The target is an RNase NYN domain-containing protein from Ferroplasma, possibly one domain of it: MFENKISGATVIIDGSNVALYGHKDSDKKTAVLGNILEVIRKLKELKASEIITICDANIRYIIDEKDKFNRMLANKKLILSPSGIKADTFILDYAREKNCLIVSNDKFREYRDNDWVNKNIDNITLGFIFVGGDVMLEPVNGVKSGKKNKVDKKQSGWWHFFKNKQ

The starting design is an 84-residue, four-helix minibinder: QTAEEIAEELFFEIIKALAKEVEKSPNAEKIKEFIKDVKEKLKKQYSESWQILRDMVKDMIEDLEGDPELLKEFIEILKKILKQ

Predicted complex (target, then binder):
Amino acid sequence: MFENKISGATVIIDGSNVALYGHKDSDKKTAVLGNILEVIRKLKELKASEIITICDANIRYIIDEKDKFNRMLANKKLILSPSGIKADTFILDYAREKNCLIVSNDKFREYRDNDWVNKNIDNITLGFIFVGGDVMLEPVNGVKSGKKNKVDKKQSGWWHFFKNKQ
Amino acid sequence: QTAEEIAEELFFEIIKALAKEVEKSPNAEKIKEFIKDVKEKLKKQYSESWQILRDMVKDMIEDLEGDPELLKEFIEILKKILKQ
Repeated sequence: MFENKISGATVIIDGSNVALYGHKDSDKKTAVLGNILEVIRKLKELKASEIITICDANIRYIIDEKDKFNRMLANKKLILSPSGIKADTFILDYAREKNCLIVSNDKFREYRDNDWVNKNIDNITLGFIFVGGDVMLEPVNGVKSGKKNKVDKKQSGWWHFFKNKQ
Repeated sequence: QTAEEIAEELFFEIIKALAKEVEKSPNAEKIKEFIKDVKEKLKKQYSESWQILRDMVKDMIEDLEGDPELLKEFIEILKKILKQ
């Protein structure tokens, strides 16, 4: 399953992207430390061997729970890029060098003139959403569908599937 | 592993989240709002598995809005999921 790809892997969390995961209120510039903590919890549940959180330096000005955030920095549980340098560069360089997975909804489009990024980044980046405070991660590799859109008229496919699984 | 199989696994993560919401408050309107929020969040995900999941969630909310007896049965099943 997709657990096999995360299990034993080194996973980089794009911390600014995760903390800024937003609703219609994203223009308030609120970054949420709890989002990062939930991704860490999920990756531990999935048995990642190493979890590295990298954030842009400016996240410190807009993140909530600042005391806890600062303790994570001091304990090296979270890393900031230097001021004026984007975390994206560190994240992409690290992933290329160490064969890491990345948790981010960023497509890294401005970096795709680099051949390695263009060829590889979609295969190693896990997308995510938050549902009820829990994170759901997109599995990596092997995703393919050629199926035509056909729905069972008697019952929607989701209901039949749901009932059979209970 | 196919995109359909991945979408099915993700669908059950949504079911577990819904069961937690029903446990807090078995309010039909809140459950429908929760599902609509998930649908909106899925609009920003473009891989094949996410798109299949989005279509399942779209069908789910359409069916539940159109069929109060289905919604009632769905909520009753959700109440039992976390007790196992």

The binder covers two neighboring parts of the target. One is a stretch of strands and loops bearing Ile129, Val131, Met136 and Glu138. The other is a helix displaying the aromatic rings of Trp158, Trp159, Phe161 and Phe162.

All structures and binding outcomes here are computed, and none has been measured. Each candidate carries edits to the binder and is compared with the parent, the best design so far. Its edits carry forward only if it becomes the new parent.

## Candidate 1: positions 4 and 70

Glutamate 4 changes to lysine and leucine 70 to serine. Glu4, in helix 1, hydrogen-bonds to target Ser145 and lies against Lys147, while Leu70, in helix 4, rests on target Trp159.

The pair is predicted to weaken binding. Lys4 only grazes target Lys153, and Ser70 hardly reaches Trp159. Either the positive charge near target lysines or the lost nonpolar packing could be responsible.

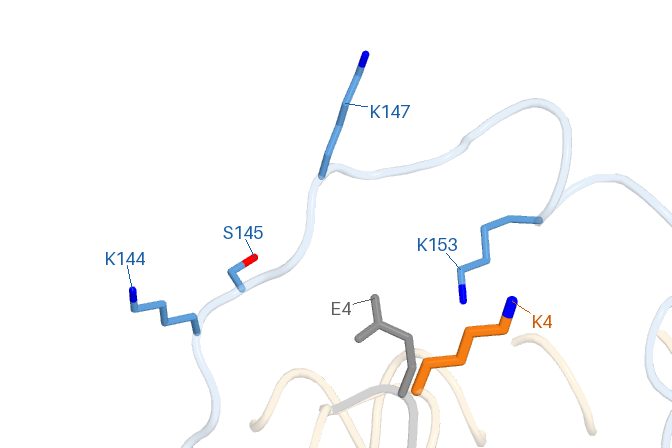
Glutamate 4 to lysine near target Ser145, Lys147 and Lys153, with the old side chain gray, the new one orange and target residues blue. Dashes in these pictures mark polar contacts in a single prediction; a bond that most other predictions lack is treated as absent in the text.

## Candidate 2: position 74

The edit is phenylalanine 74 to glutamate, in helix 4. The old ring nestles among target Trp158, Trp159 and Phe162.

Predicted affinity falls sharply, and the binder has no reliable placement. A carboxylate is costly to strip of water and probably cannot replace a ring in this aromatic cluster.

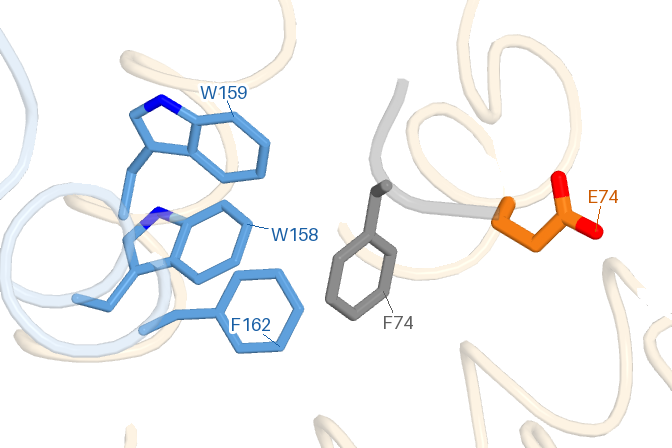
Phenylalanine 74 to glutamate, laid onto the parent's pose, with target Trp158, Trp159 and Phe162.

## Candidate 3: position 12

Phenylalanine 12 to tyrosine adds a hydroxyl to a helix 1 ring that touches target Phe161 and Lys165.

The candidate ranks about level with the parent. Tyr12 keeps no persistent target contact, which suggests that the original packing contributes little.

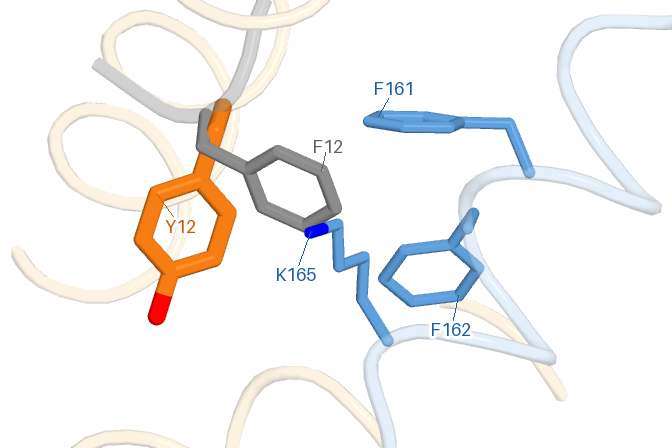
Phenylalanine 12 to tyrosine beside target Phe161, Phe162 and Lys165.

## Candidate 4: position 50

Next comes tryptophan 50 to glutamate, in helix 3. Trp50 lies across target Ile129, Met136, Leu137 and Glu138, and hydrogen-bonds to the last.

This candidate is expected to be a much weaker binder, and its position on the target is uncertain. The likely cause is the loss of a broad nonpolar surface, compounded by a negative charge near Glu138.

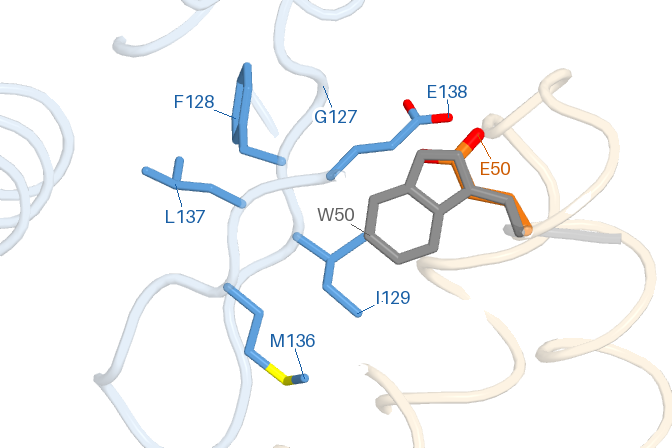
Tryptophan 50 to glutamate with target Ile129, Met136, Leu137 and Glu138.

## Candidate 5: positions 1 and 70

Glutamine 1 to serine is paired with leucine 70 to methionine. The terminal Gln1 brushes target Met1, Phe2 and Gly142, and Leu70 meets Trp159.

Predicted affinity rises, and this becomes the parent. Ser1 makes no lasting contact, whereas Met70 reaches both target Trp158 and Trp159. A longer, flexible nonpolar chain plausibly fits the two rings better, though neither edit is tested alone.

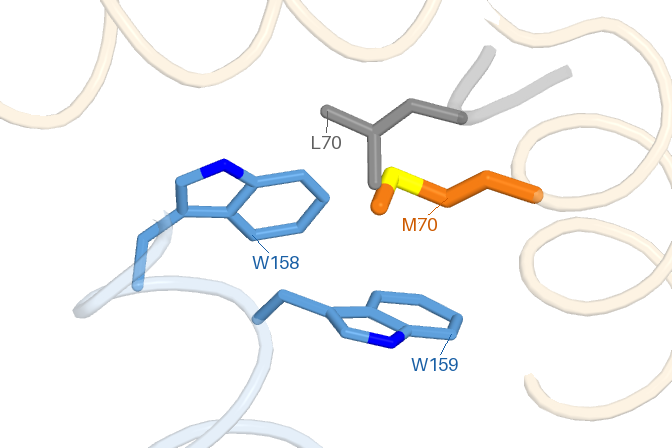
Leucine 70 to methionine beside target Trp158 and Trp159.

## Candidate 6: position 46

In the loop between helices 2 and 3, tyrosine 46 changes to glutamate. The tyrosine leans on target Lys107.

The edit is predicted to strengthen binding and passes into the new parent. Glu46 keeps the Lys107 contact and forms a salt bridge with target Arg109, so charge complementarity is the likely benefit. Nearby, binder Trp50 gains contact with target Gly127 and Phe128.

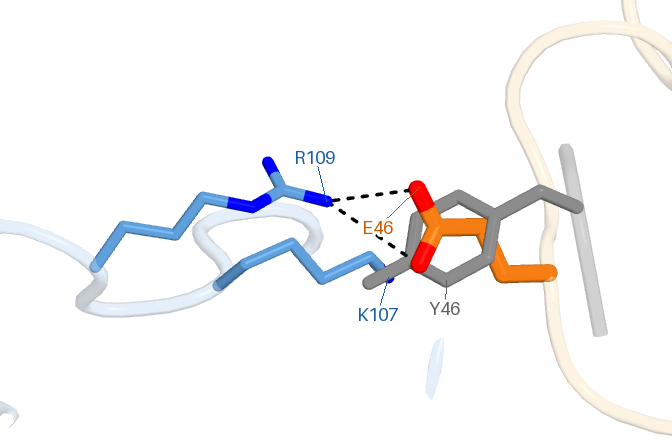
Tyrosine 46 to glutamate with target Lys107 and Arg109.

## Candidate 7: position 17

Alanine 17 to isoleucine enlarges a helix 1 residue that just reaches target Val131.

The candidate ranks worse. Ile17 touches target Val131, Asp134 and Met136, while binder Trp50 loses Gly127. Despite its added contacts, the branched chain may crowd the interface or shield Asp134 from water.

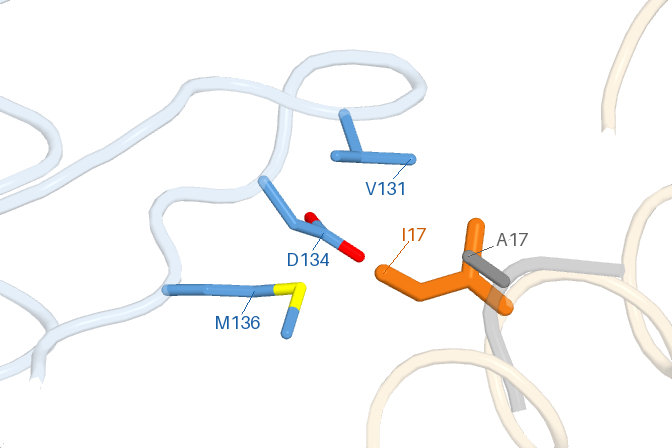
Alanine 17 to isoleucine among target Val131, Asp134 and Met136.

## Candidate 8: position 14

The edit is isoleucine 14 to leucine, where helix 1 presses on target Met136.

Predicted affinity increases, making this the parent. Leu14 meets the same methionine, and elsewhere binder Glu4 gains target Lys150 and binder Leu78 gains Phe162. Leucine suits a helix better than isoleucine does and may let the binder settle differently, but the local contacts do not explain the gain.

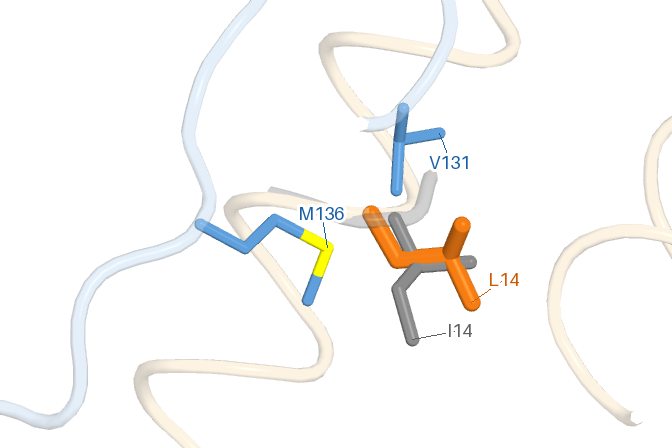
Isoleucine 14 to leucine near target Val131 and Met136.

## Candidate 9: positions 50 and 59

Helix 3 takes two edits, tryptophan 50 to glycine and aspartate 59 to methionine. Trp50 now covers target Gly127, Phe128, Ile129, Met136 and Glu138, and Asp59 touches target Gln155.

Together they are predicted to weaken binding greatly. Gly50 offers only a backbone hydrogen bond to Glu138, and Met59 lies against target Lys154. Binder Gln45 trades its hydrogen bonds to target Asn105 and the Phe128 backbone for one to Glu138. Given candidate 4, the missing ring is the likelier cause, although Met59 may contribute.

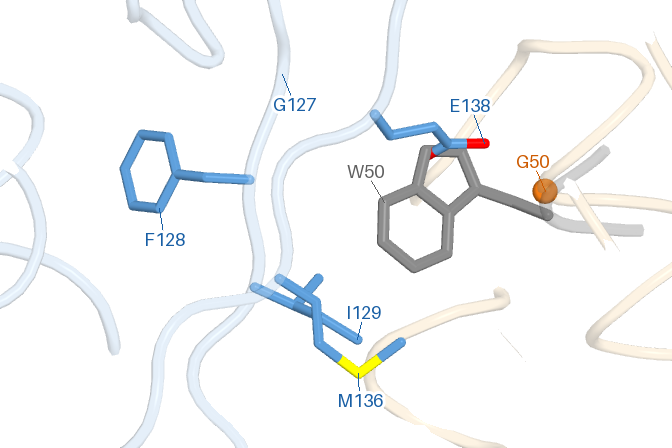
Tryptophan 50 to glycine with target Gly127, Phe128, Ile129, Met136 and Glu138.

## Candidate 10: positions 12 and 64

Phenylalanine 12 becomes methionine and leucine 64 becomes phenylalanine. Phe12 contacts target Phe161 and Lys165, while Leu64, in helix 3, contacts Trp158.

Predicted affinity hardly moves. Both replacements keep the same partners, so these positions seem to accept other sizable nonpolar groups, unless the two effects cancel.

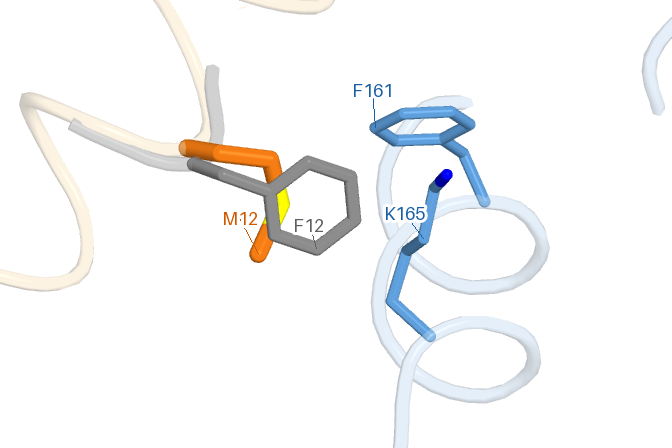
Phenylalanine 12 to methionine beside target Phe161 and Lys165.

## Candidate 11: positions 14 and 50

Leucine 14 to isoleucine accompanies tryptophan 50 to arginine. Both old residues touch target Met136, with Trp50 also spanning Gly127 through Ile129 and Glu138.

The candidate ranks far worse and yields no dependable pose. Undoing the edit of candidate 8 probably costs something, but earlier parents keep their pose with Ile14. That points to Arg50, which apparently cannot stand in for the ring even with an opposite charge, Glu138, nearby.

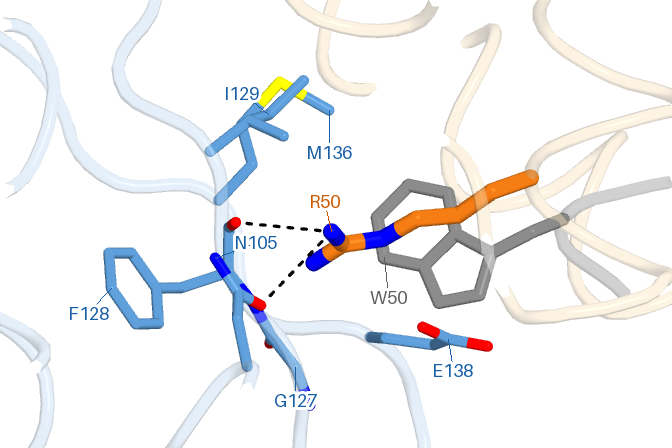
Tryptophan 50 to arginine with target Phe128, Ile129, Met136 and Glu138.

## Candidate 12: positions 48 and 60

Glutamate 48 changes to glutamine and methionine 60 to histidine, both in helix 3. Glu48 skims target Lys147 and Lys148, and Met60 sits against Trp158.

Predicted affinity decreases steeply. Gln48 has no stable partner, His60 meets target Trp159 instead, and the binder shifts, taking its Glu8 and Phe11 off target Phe161. A rigid, polar ring may fit poorly against Trp158, though the lost charge at position 48 could also matter.

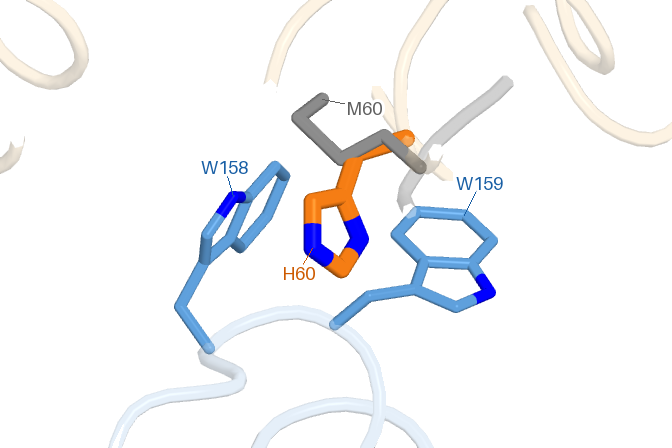
Methionine 60 to histidine near target Trp158 and Trp159.

## Candidate 13: position 77

Isoleucine 77 to aspartate alters a helix 4 residue that touches target Phe162, Lys163 and Gln166.

The candidate is expected to bind about as well as the parent. Asp77 retains Phe162 and forms a salt bridge with Lys163, which may offset the reduced nonpolar packing at this edge of the cluster.

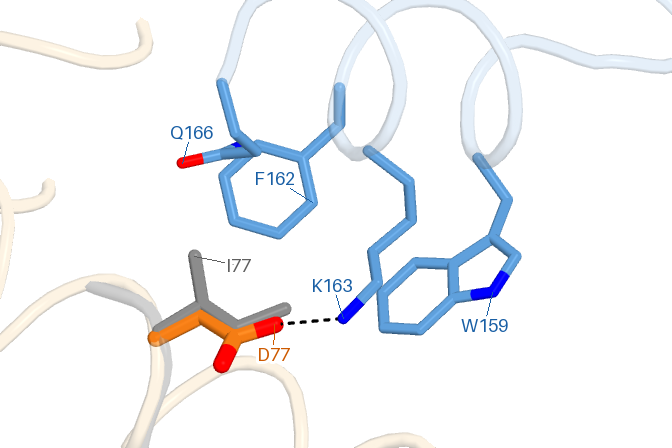
Isoleucine 77 to aspartate with target Phe162, Lys163 and Gln166.

## Candidate 14: position 39

Lysine 39 to aspartate reverses a charge in helix 2, at a residue with no regular target partner.

The ranking is essentially unchanged. Asp39 also stays clear of the target, probably why its charge matters little.

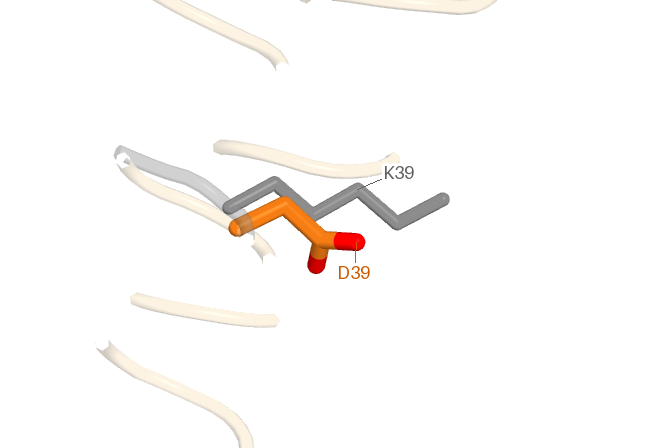
Lysine 39 to aspartate, with no target residue close enough to draw.

## Candidate 15: position 4

The edit is glutamate 4 to proline. In this parent, Glu4 lies against target Lys150 and Lys153.

Predicted affinity stays about the same. Pro4 gives up both contacts, suggesting that they are dispensable, and proline is often tolerated near the start of a helix.

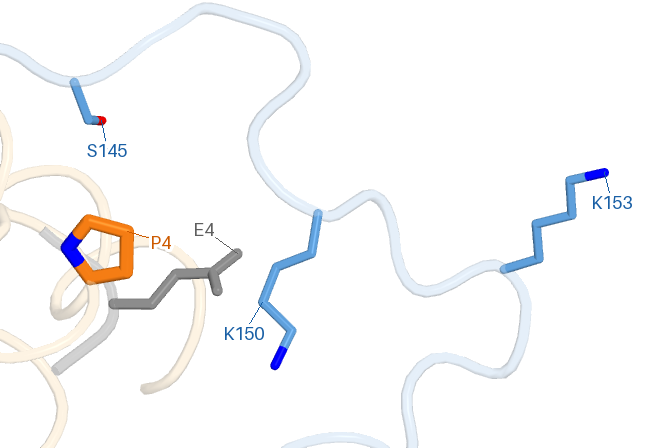
Glutamate 4 to proline near target Ser145, Lys150 and Lys153.

## Candidate 16: position 21

Glutamate 21, in helix 1, changes to lysine. The glutamate makes only glancing contact with target Gly132.

A weaker binder is expected. Lys21 holds no target contact, while binder Phe34 loses Gly132 and binder Leu78 loses Phe162. The charge reversal may disturb the binder's own packing, but the contacts give no clear cause.

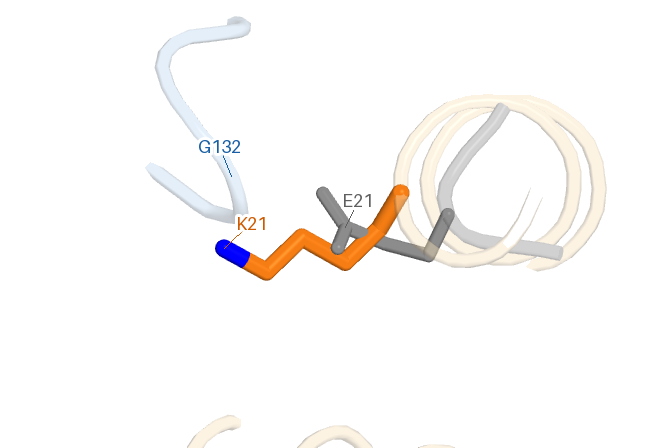
Glutamate 21 to lysine beside target Gly132.

## The resulting design

Candidate 8 is the overall best, carrying Ser1, Leu14, Glu46 and Met70. It ranks far better than the start, and its interface is predicted with confidence.

Its sequence is: STAEEIAEELFFELIKALAKEVEKSPNAEKIKEFIKDVKEKLKKQESESWQILRDMVKDMIEDLEGDPEMLKEFIEILKKILKQ

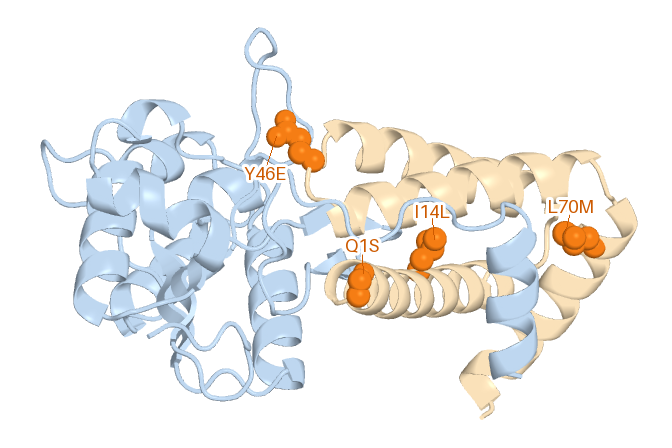
The final complex, with the target pale blue, the binder pale orange and side chains that differ from the start as orange spheres.

## What the target wants

The predictions favor a large aromatic anchor on each part of the site. Binder Trp50 covers the strand surface around target Ile129 and Met136, and binder Phe74 sits among target Trp158, Trp159 and Phe162. Nonpolar chains support them: leucine at binder position 14 against Met136 and, on the evidence of paired edits, methionines at 60 and 70 against the target tryptophans.

Charge is favored where it has a partner, as with binder Glu46 beside target Arg109. Binder positions 12, 39 and 77 tolerate the replacements tried, position 4 accepts proline, and position 64 appears to accept a ring.

The predictions argue most strongly against replacing either anchor with a charged residue or removing the side chain at 50. They also disfavor isoleucine in place of the small Ala17, lysine at 21 and, less certainly, histidine at 60 or serine at 70.